Minibinder design against proteasome assembly chaperone 3

The target, proteasome assembly chaperone 3 from Hymenochaetaceae: MSSQTHLSRSLNDVETKVAILSYADRVLVLVTQLGKIGHMIQASLPSTVPLLPPTPTDDGLPLIEPPPSVELISIFGSAPSAHLTTLHSLYASHIATLVWTMTAQSEETGKRRDVIVGLAFKNSQDVSAHDTGLSSGEQTTFKGVMSMIVAVLGGKDG

The starting binder, 91 residues long: SDDEEYEERIKRVLLMLLLANDEMLKKMKKVKKRVKKKGDVDIDNEEFVDAIYDVFKEYFDEDKISKEEIYFMAKIQLKLMVELLKDDDDD

Folding the sequences together gives this model.
Amino acid sequence: MSSQTHLSRSLNDVETKVAILSYADRVLVLVTQLGKIGHMIQASLPSTVPLLPPTPTDDGLPLIEPPPSVELISIFGSAPSAHLTTLHSLYASHIATLVWTMTAQSEETGKRRDVIVGLAFKNSQDVSAHDTGLSSGEQTTFKGVMSMIVAVLGGKDG
Amino acid sequence: SDDEEYEERIKRVLLMLLLANDEMLKKMKKVKKRVKKKGDVDIDNEEFVDAIYDVFKEYFDEDKISKEEIYFMAKIQLKLMVELLKDDDDD
Repeated sequence: MSSQTHLSRSLNDVETKVAILSYADRVLVLVTQLGKIGHMIQASLPSTVPLLPPTPTDDGLPLIEPPPSVELISIFGSAPSAHLTTLHSLYASHIATLVWTMTAQSEETGKRRDVIVGLAFKNSQDVSAHDTGLSSGEQTTFKGVMSMIVAVLGGKDG
Repeated sequence: SDDEEYEERIKRVLLMLLLANDEMLKKMKKVKKRVKKKGDVDIDNEEFVDAIYDVFKEYFDEDKISKEEIYFMAKIQLKLMVELLKDDDDD
């Protein structure tokens, strides 16, 4: 059985589940607030691109900067708006970078696994008055999901 | 080709999703049993595509995945079932 773990937390008063399934050639990360399968995005990065170690922050969530060469391919589904399309891309690139950073140190094969990210958020309000940034609720959920990913991946560093 | 690569990507993701969701897998296995019982099912058999679509509809977020996409994935899932059943190794 591939390494599998999952976590559930309330983020912004919405029950949020994360599941990570690690396979030999790829990693599946599912983030859902509906118990459903949503927008599925493949993230890839050439093995030759170096990754910086995560930088600790004051709130305990490591600072991760996705490399500009991360390639995102929508497998199926889409976000319902241009704003949410951008948000889904941010989720996919950051989640994939966390996976590559936190698992790449244990792997010396030179093969970087593709990360498949599934995103199914509850009917989130597109309530930003501006559309140019993340709302406070979106920021809270984003940070919460990243914290959950770190927790799930870190629980396997044995 | 790009179309074959896309279809293979879909097949792999569908298999991973079924392995991640026991309830969906159980319902899909019921459809697979019906396909096996009928035998020699065409990969575009409308009855079974519709049955798979009905399973996917329960688990896929329709706000993010269009009806047309779910139906396309149901066609791919039936093709995968038929391919796996052609191995004839039921042991």

At the site, the binder's first helix lies across target strand residues L21, L28, L30, I75 and F76, beside loop residues Y23 and R26. The binder's 58–69 stretch hydrogen-bonds to the target's loops at K36, I37, G77, S78 and F121. All structures and effects here come from computer prediction, not measurement. Each step mutates the parent, the best design so far, and is compared with it.

Step 1 is M73V. This variant, modelled with the target, seems no different as a binder. In helix 4, valine rests against target F76 as methionine does, so a smaller hydrophobic side chain appears sufficient. The parent is kept.

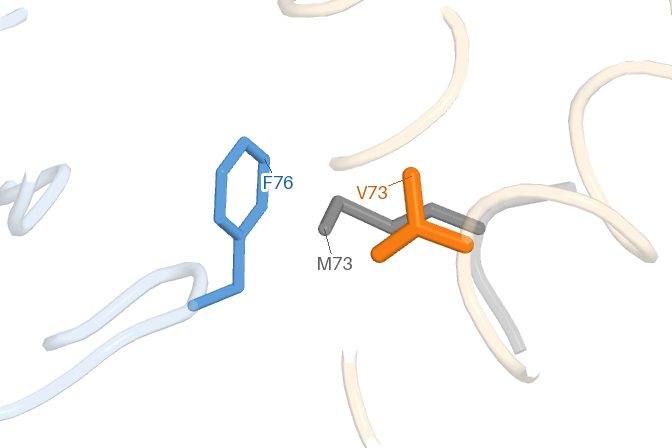
M73V beside target F76, with the old side chain gray, the new one orange and target residues blue. Only one of the repeated predictions is pictured each time, with dashes for its possible hydrogen bonds; the text follows the consensus of the predictions, so the two can differ.

Step 2 is D63N/E69R. The predicted effect on binding is strongly negative, and the pair is dropped. Binder loop position 63 loses only a faint contact with target N123. In helix 4, E69 hydrogen-bonds to the backbone of target G77, whereas arginine lies against target F76 instead. That lost bond is the likelier cause, though the mutations are not separated.

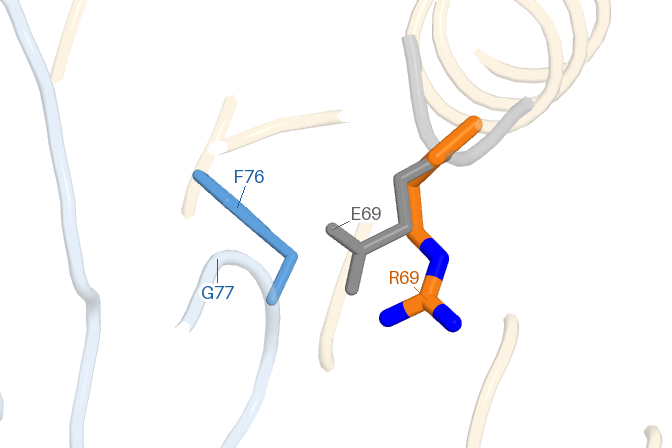
E69R with target F76 and G77.

Step 3, E69D alone, is predicted to be very detrimental to binding and is discarded. Aspartate keeps the charge but is one methylene shorter, and it makes no stable contact with the target. Reaching the target's G77 backbone evidently takes glutamate's length.

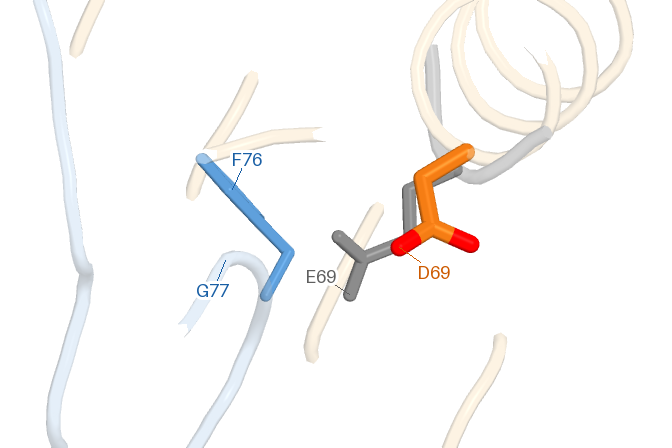
E69D with target F76 and G77.

Step 4 brings K64Y, and predicted binding improves. Both residues at this loop position touch target G38 and hydrogen-bond to the backbone of target S78 and F121. Tyrosine also packs against target H39, P80, H88 and A120, its broad ring probably filling space that lysine leaves open. This variant becomes the parent.

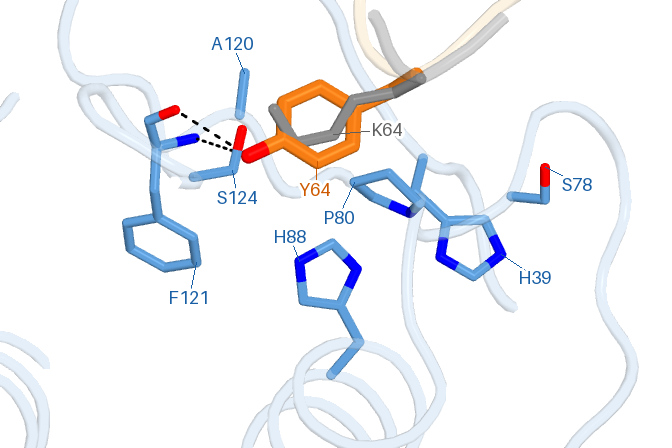
K64Y among target H39, S78, P80, H88, A120, F121 and S124.

Step 5, R12F/M16Q in helix 1, is expected to weaken binding. Phenylalanine removes a like-charge pairing with target R26 and packs on target Y23, R26 and I116. Glutamine hydrogen-bonds to target Y23 but gives up methionine's contact with R26, and binder V13 and A20 lose target I75 and L21, respectively. A polar amide may suit this largely hydrophobic patch poorly, but either mutation could be responsible. Neither is kept.

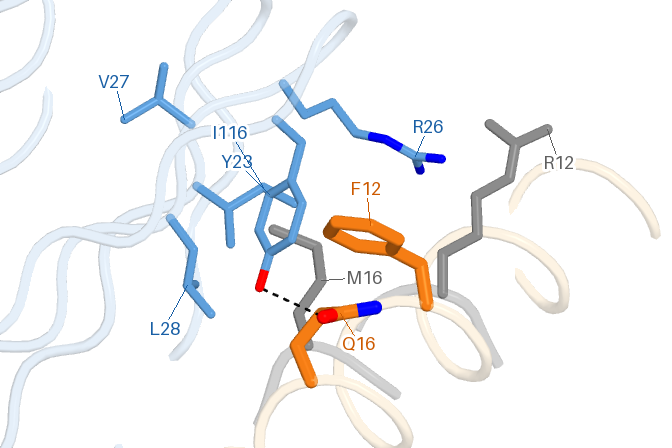
R12F/M16Q with target Y23, R26, V27, L28 and I116.

Step 6, R9L/I10V in helix 1, improves predicted affinity. R9 only grazes the target, whereas leucine settles against target Q42 and I75. Position 10 loses its packing on target F76, and binder R12 gains a salt bridge to target D25. A hydrophobic side chain beside target I75 plausibly helps, though the credit belongs to the pair. Both enter the parent.

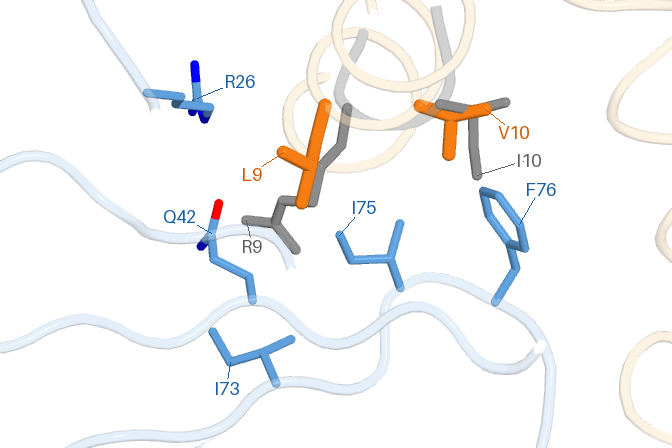
R9L/I10V with target R26, Q42, I73, I75 and F76.

Step 7 is Y59H, which in the model binds about as well as the parent. This helix 3 position bonds to target I37 backbone to backbone, and histidine does the same. Binder M24 loses contact with I37 at no apparent cost. The parent stands.

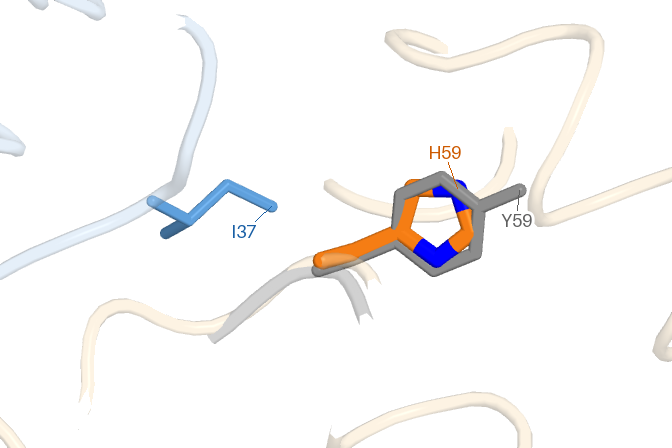
Y59H beside target I37.

Step 8 is L9V, and its computed effect on binding is negative. Valine still meets target I75 but no longer reaches target Q42, suggesting that this position needs leucine's length as well as its hydrophobicity. L9 stays.

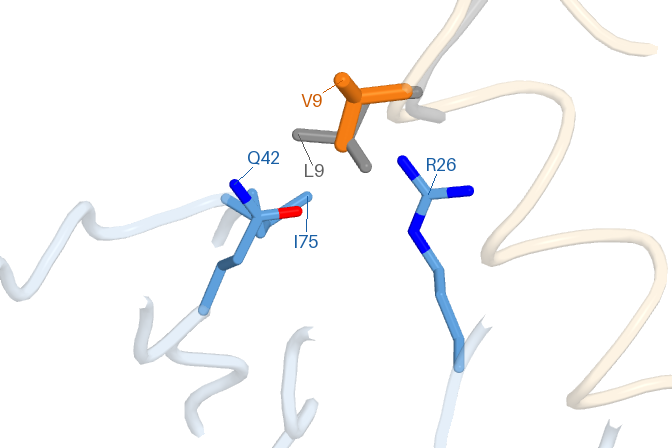
L9V with target R26, Q42 and I75.

Step 9, F60W/E69D, is predicted to be highly detrimental and is set aside. In the binder's loop, tryptophan packs on target I37 as phenylalanine does, while D69 again loses the hydrogen bond to target G77. E69D alone could account for the drop, so little is learned about tryptophan.

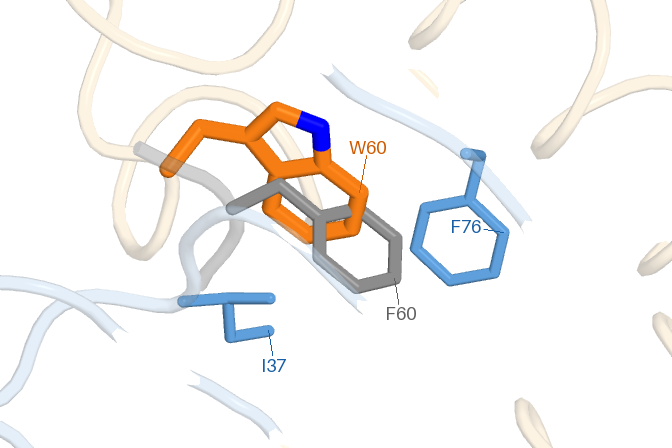
F60W with target I37 and F76.

Step 10 introduces Y6M, and modelled binding is essentially unaffected. Methionine keeps this helix 1 position against target I75 but lacks tyrosine's hydrogen bond to the I75 backbone, which therefore looks dispensable. The parent retains Y6.

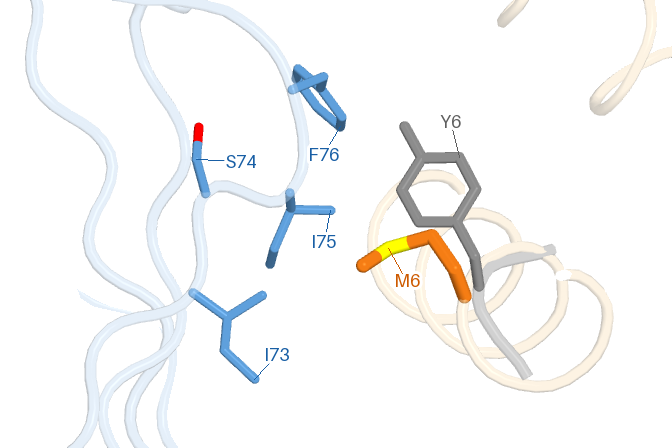
Y6M with target I73, S74, I75 and F76.

Step 11, E58Y in helix 3, is expected to leave binding much the same and is not adopted. Glutamate only brushes target K36 in the parent, while the variant forms a backbone hydrogen bond to it. Binder R12 and M16 meanwhile stop packing on target R26, perhaps offsetting any gain.

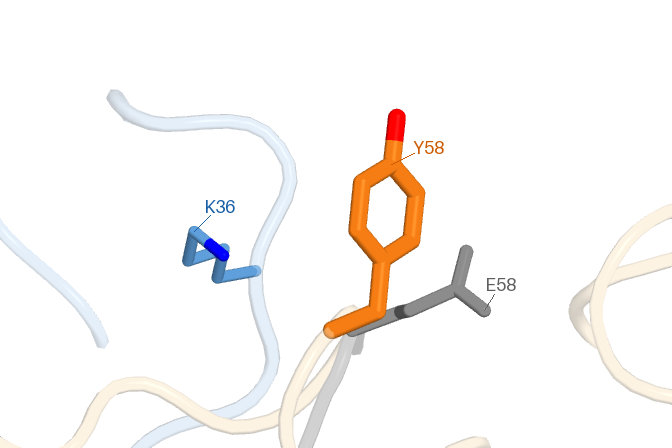
E58Y beside target K36.

Step 12, L17W/L19A in helix 1, sharply weakens predicted affinity. L17 sits against target L30, I37 and M40, and tryptophan loses M40. Alanine gives up slight contacts with target L21 and Y23. Binder R12, A20 and Y64 also lose contacts, so the bulky ring may be displacing the binder, although L19A could contribute. The parent is unchanged.

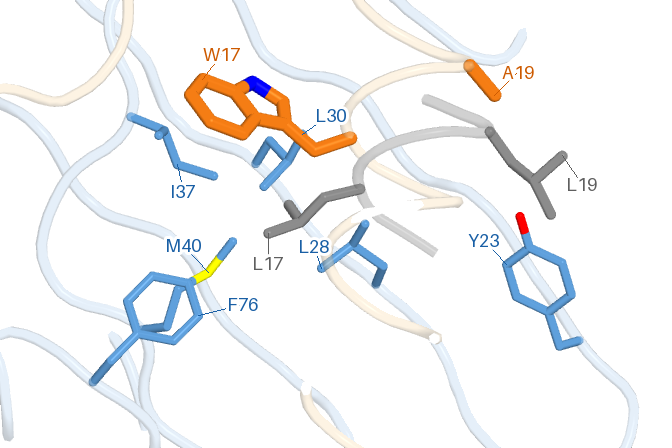
L17W/L19A with target Y23, L28, L30, I37, M40 and F76.

Step 13 is L19D, and the modelled variant appears to be a stronger binder. Leucine hardly reaches target L21 and Y23, whereas aspartate packs on L21 and hydrogen-bonds to Y23. A carboxylate is a good partner for a tyrosine hydroxyl, which probably explains the gain. L19D joins the parent.

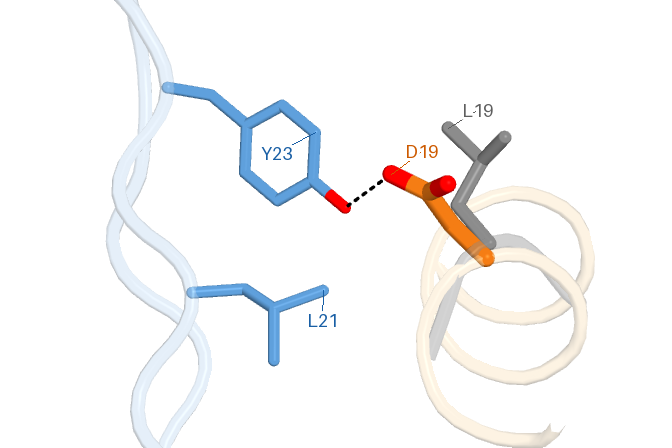
L19D with target L21 and Y23.

Step 14, M16S/E69Q, has a strongly negative predicted effect and is dropped. Serine keeps target Y23 and hydrogen-bonds to target R26, but loses methionine's packing on target L28 and I116. Glutamine matches glutamate's length yet fails to bond to target G77, hinting that the charge matters too. Either loss could dominate.

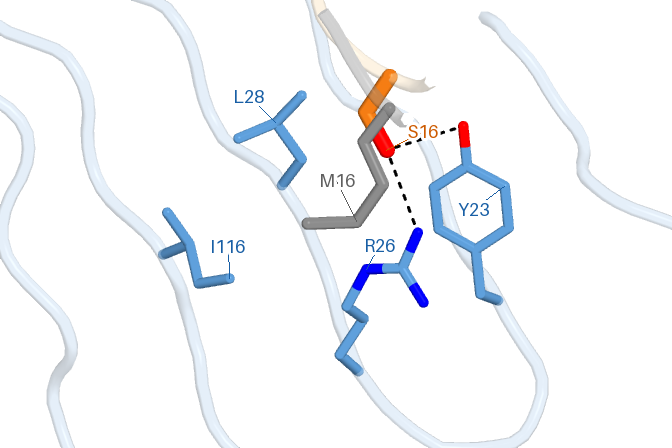
M16S with target Y23, R26, L28 and I116.

Step 15, Y59F, is predicted to be neutral for binding. The backbone bond to target I37 persists without the hydroxyl, as it does with histidine, so the main chain seems to do the work here. Y59 stays.

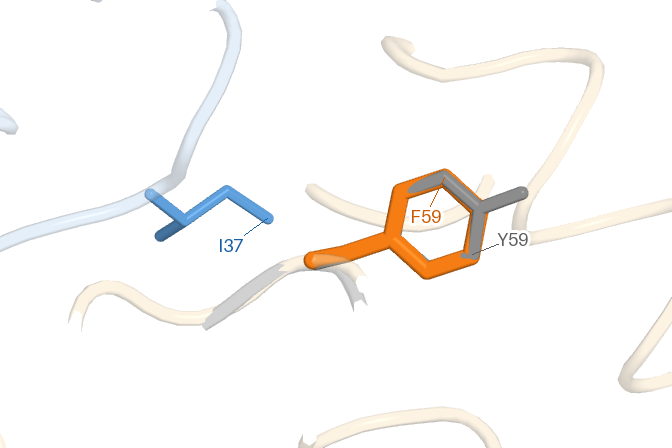
Y59F beside target I37.

Step 16 makes D63E, and computed binding hardly changes. Both acids only skim target S78 and P80, with glutamate also brushing target S124, so this loop position looks peripheral. The parent is kept.

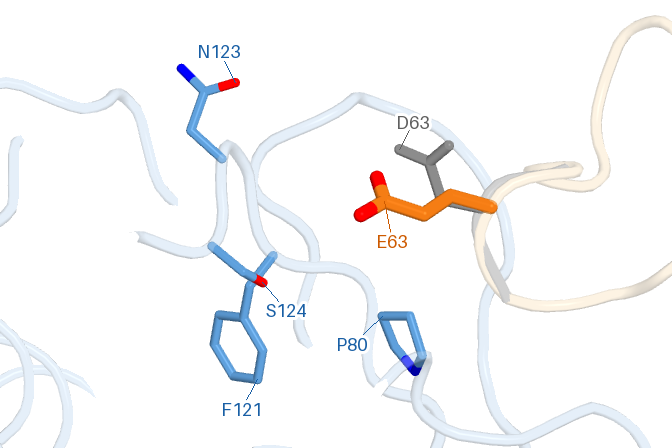
D63E with target P80, F121, N123 and S124.

Step 17, V13L/L17F in helix 1, is expected to weaken binding greatly and is discarded. Position 13 trades target F76 for I75, and position 17 trades target L30 for F76. Binder M16 and M24 lose target I116 and I37, respectively. Two larger side chains probably overfill this closely packed face, though their shares are unknown.

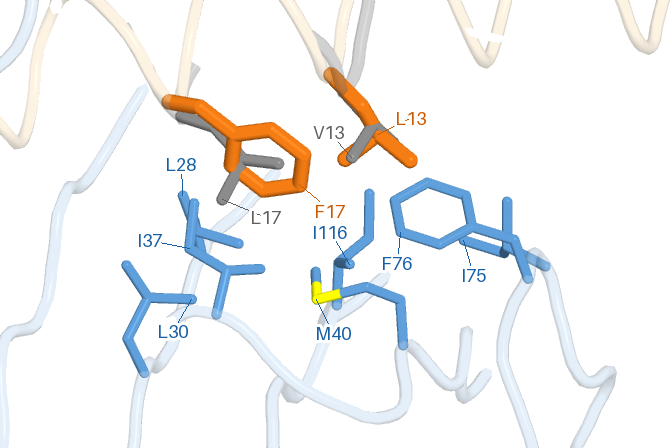
V13L/L17F with target L28, L30, I37, M40, I75, F76 and I116.

The best design overall carries R9L/I10V/L19D/K64Y. It is predicted to bind far better than the starting binder, and its modelled interface is a confident one.

Its sequence is: SDDEEYEELVKRVLLMLLDANDEMLKKMKKVKKRVKKKGDVDIDNEEFVDAIYDVFKEYFDEDYISKEEIYFMAKIQLKLMVELLKDDDDD

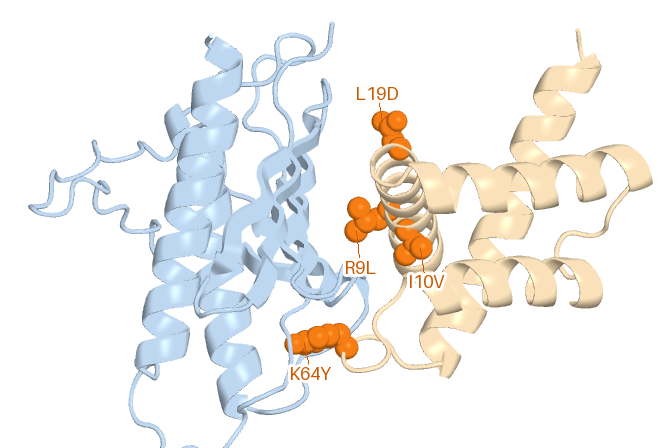
The final complex, with the target pale blue, the binder pale orange and side chains that differ from the start as orange spheres.

The predictions favor a binder with a closely fitted hydrophobic helix and well-placed polar anchors. On the helix, V13, M16 and L17 cover the target's L28, L30, I37, M40, F76 and I116, and leucine does better than valine at position 9, beside target I75. At the edge, binder D19 bonds to target Y23 and binder R12 pairs with target D25. Further along, the predictions favor tyrosine at 64, against target H39, P80, H88 and A120, and glutamate at 69, reaching the target's G77 backbone. Binder residues 59 and 61 hold target I37 through their main chains, and positions 6, 58, 59, 63 and 73 tolerate the substitutions tried alone.

The clearest thing to avoid is replacing E69, since every variant without it is predicted to bind far worse, including the conservative E69D. Aromatic residues at 17 and polar ones at 16 also look unfavorable, though these appear only alongside other mutations.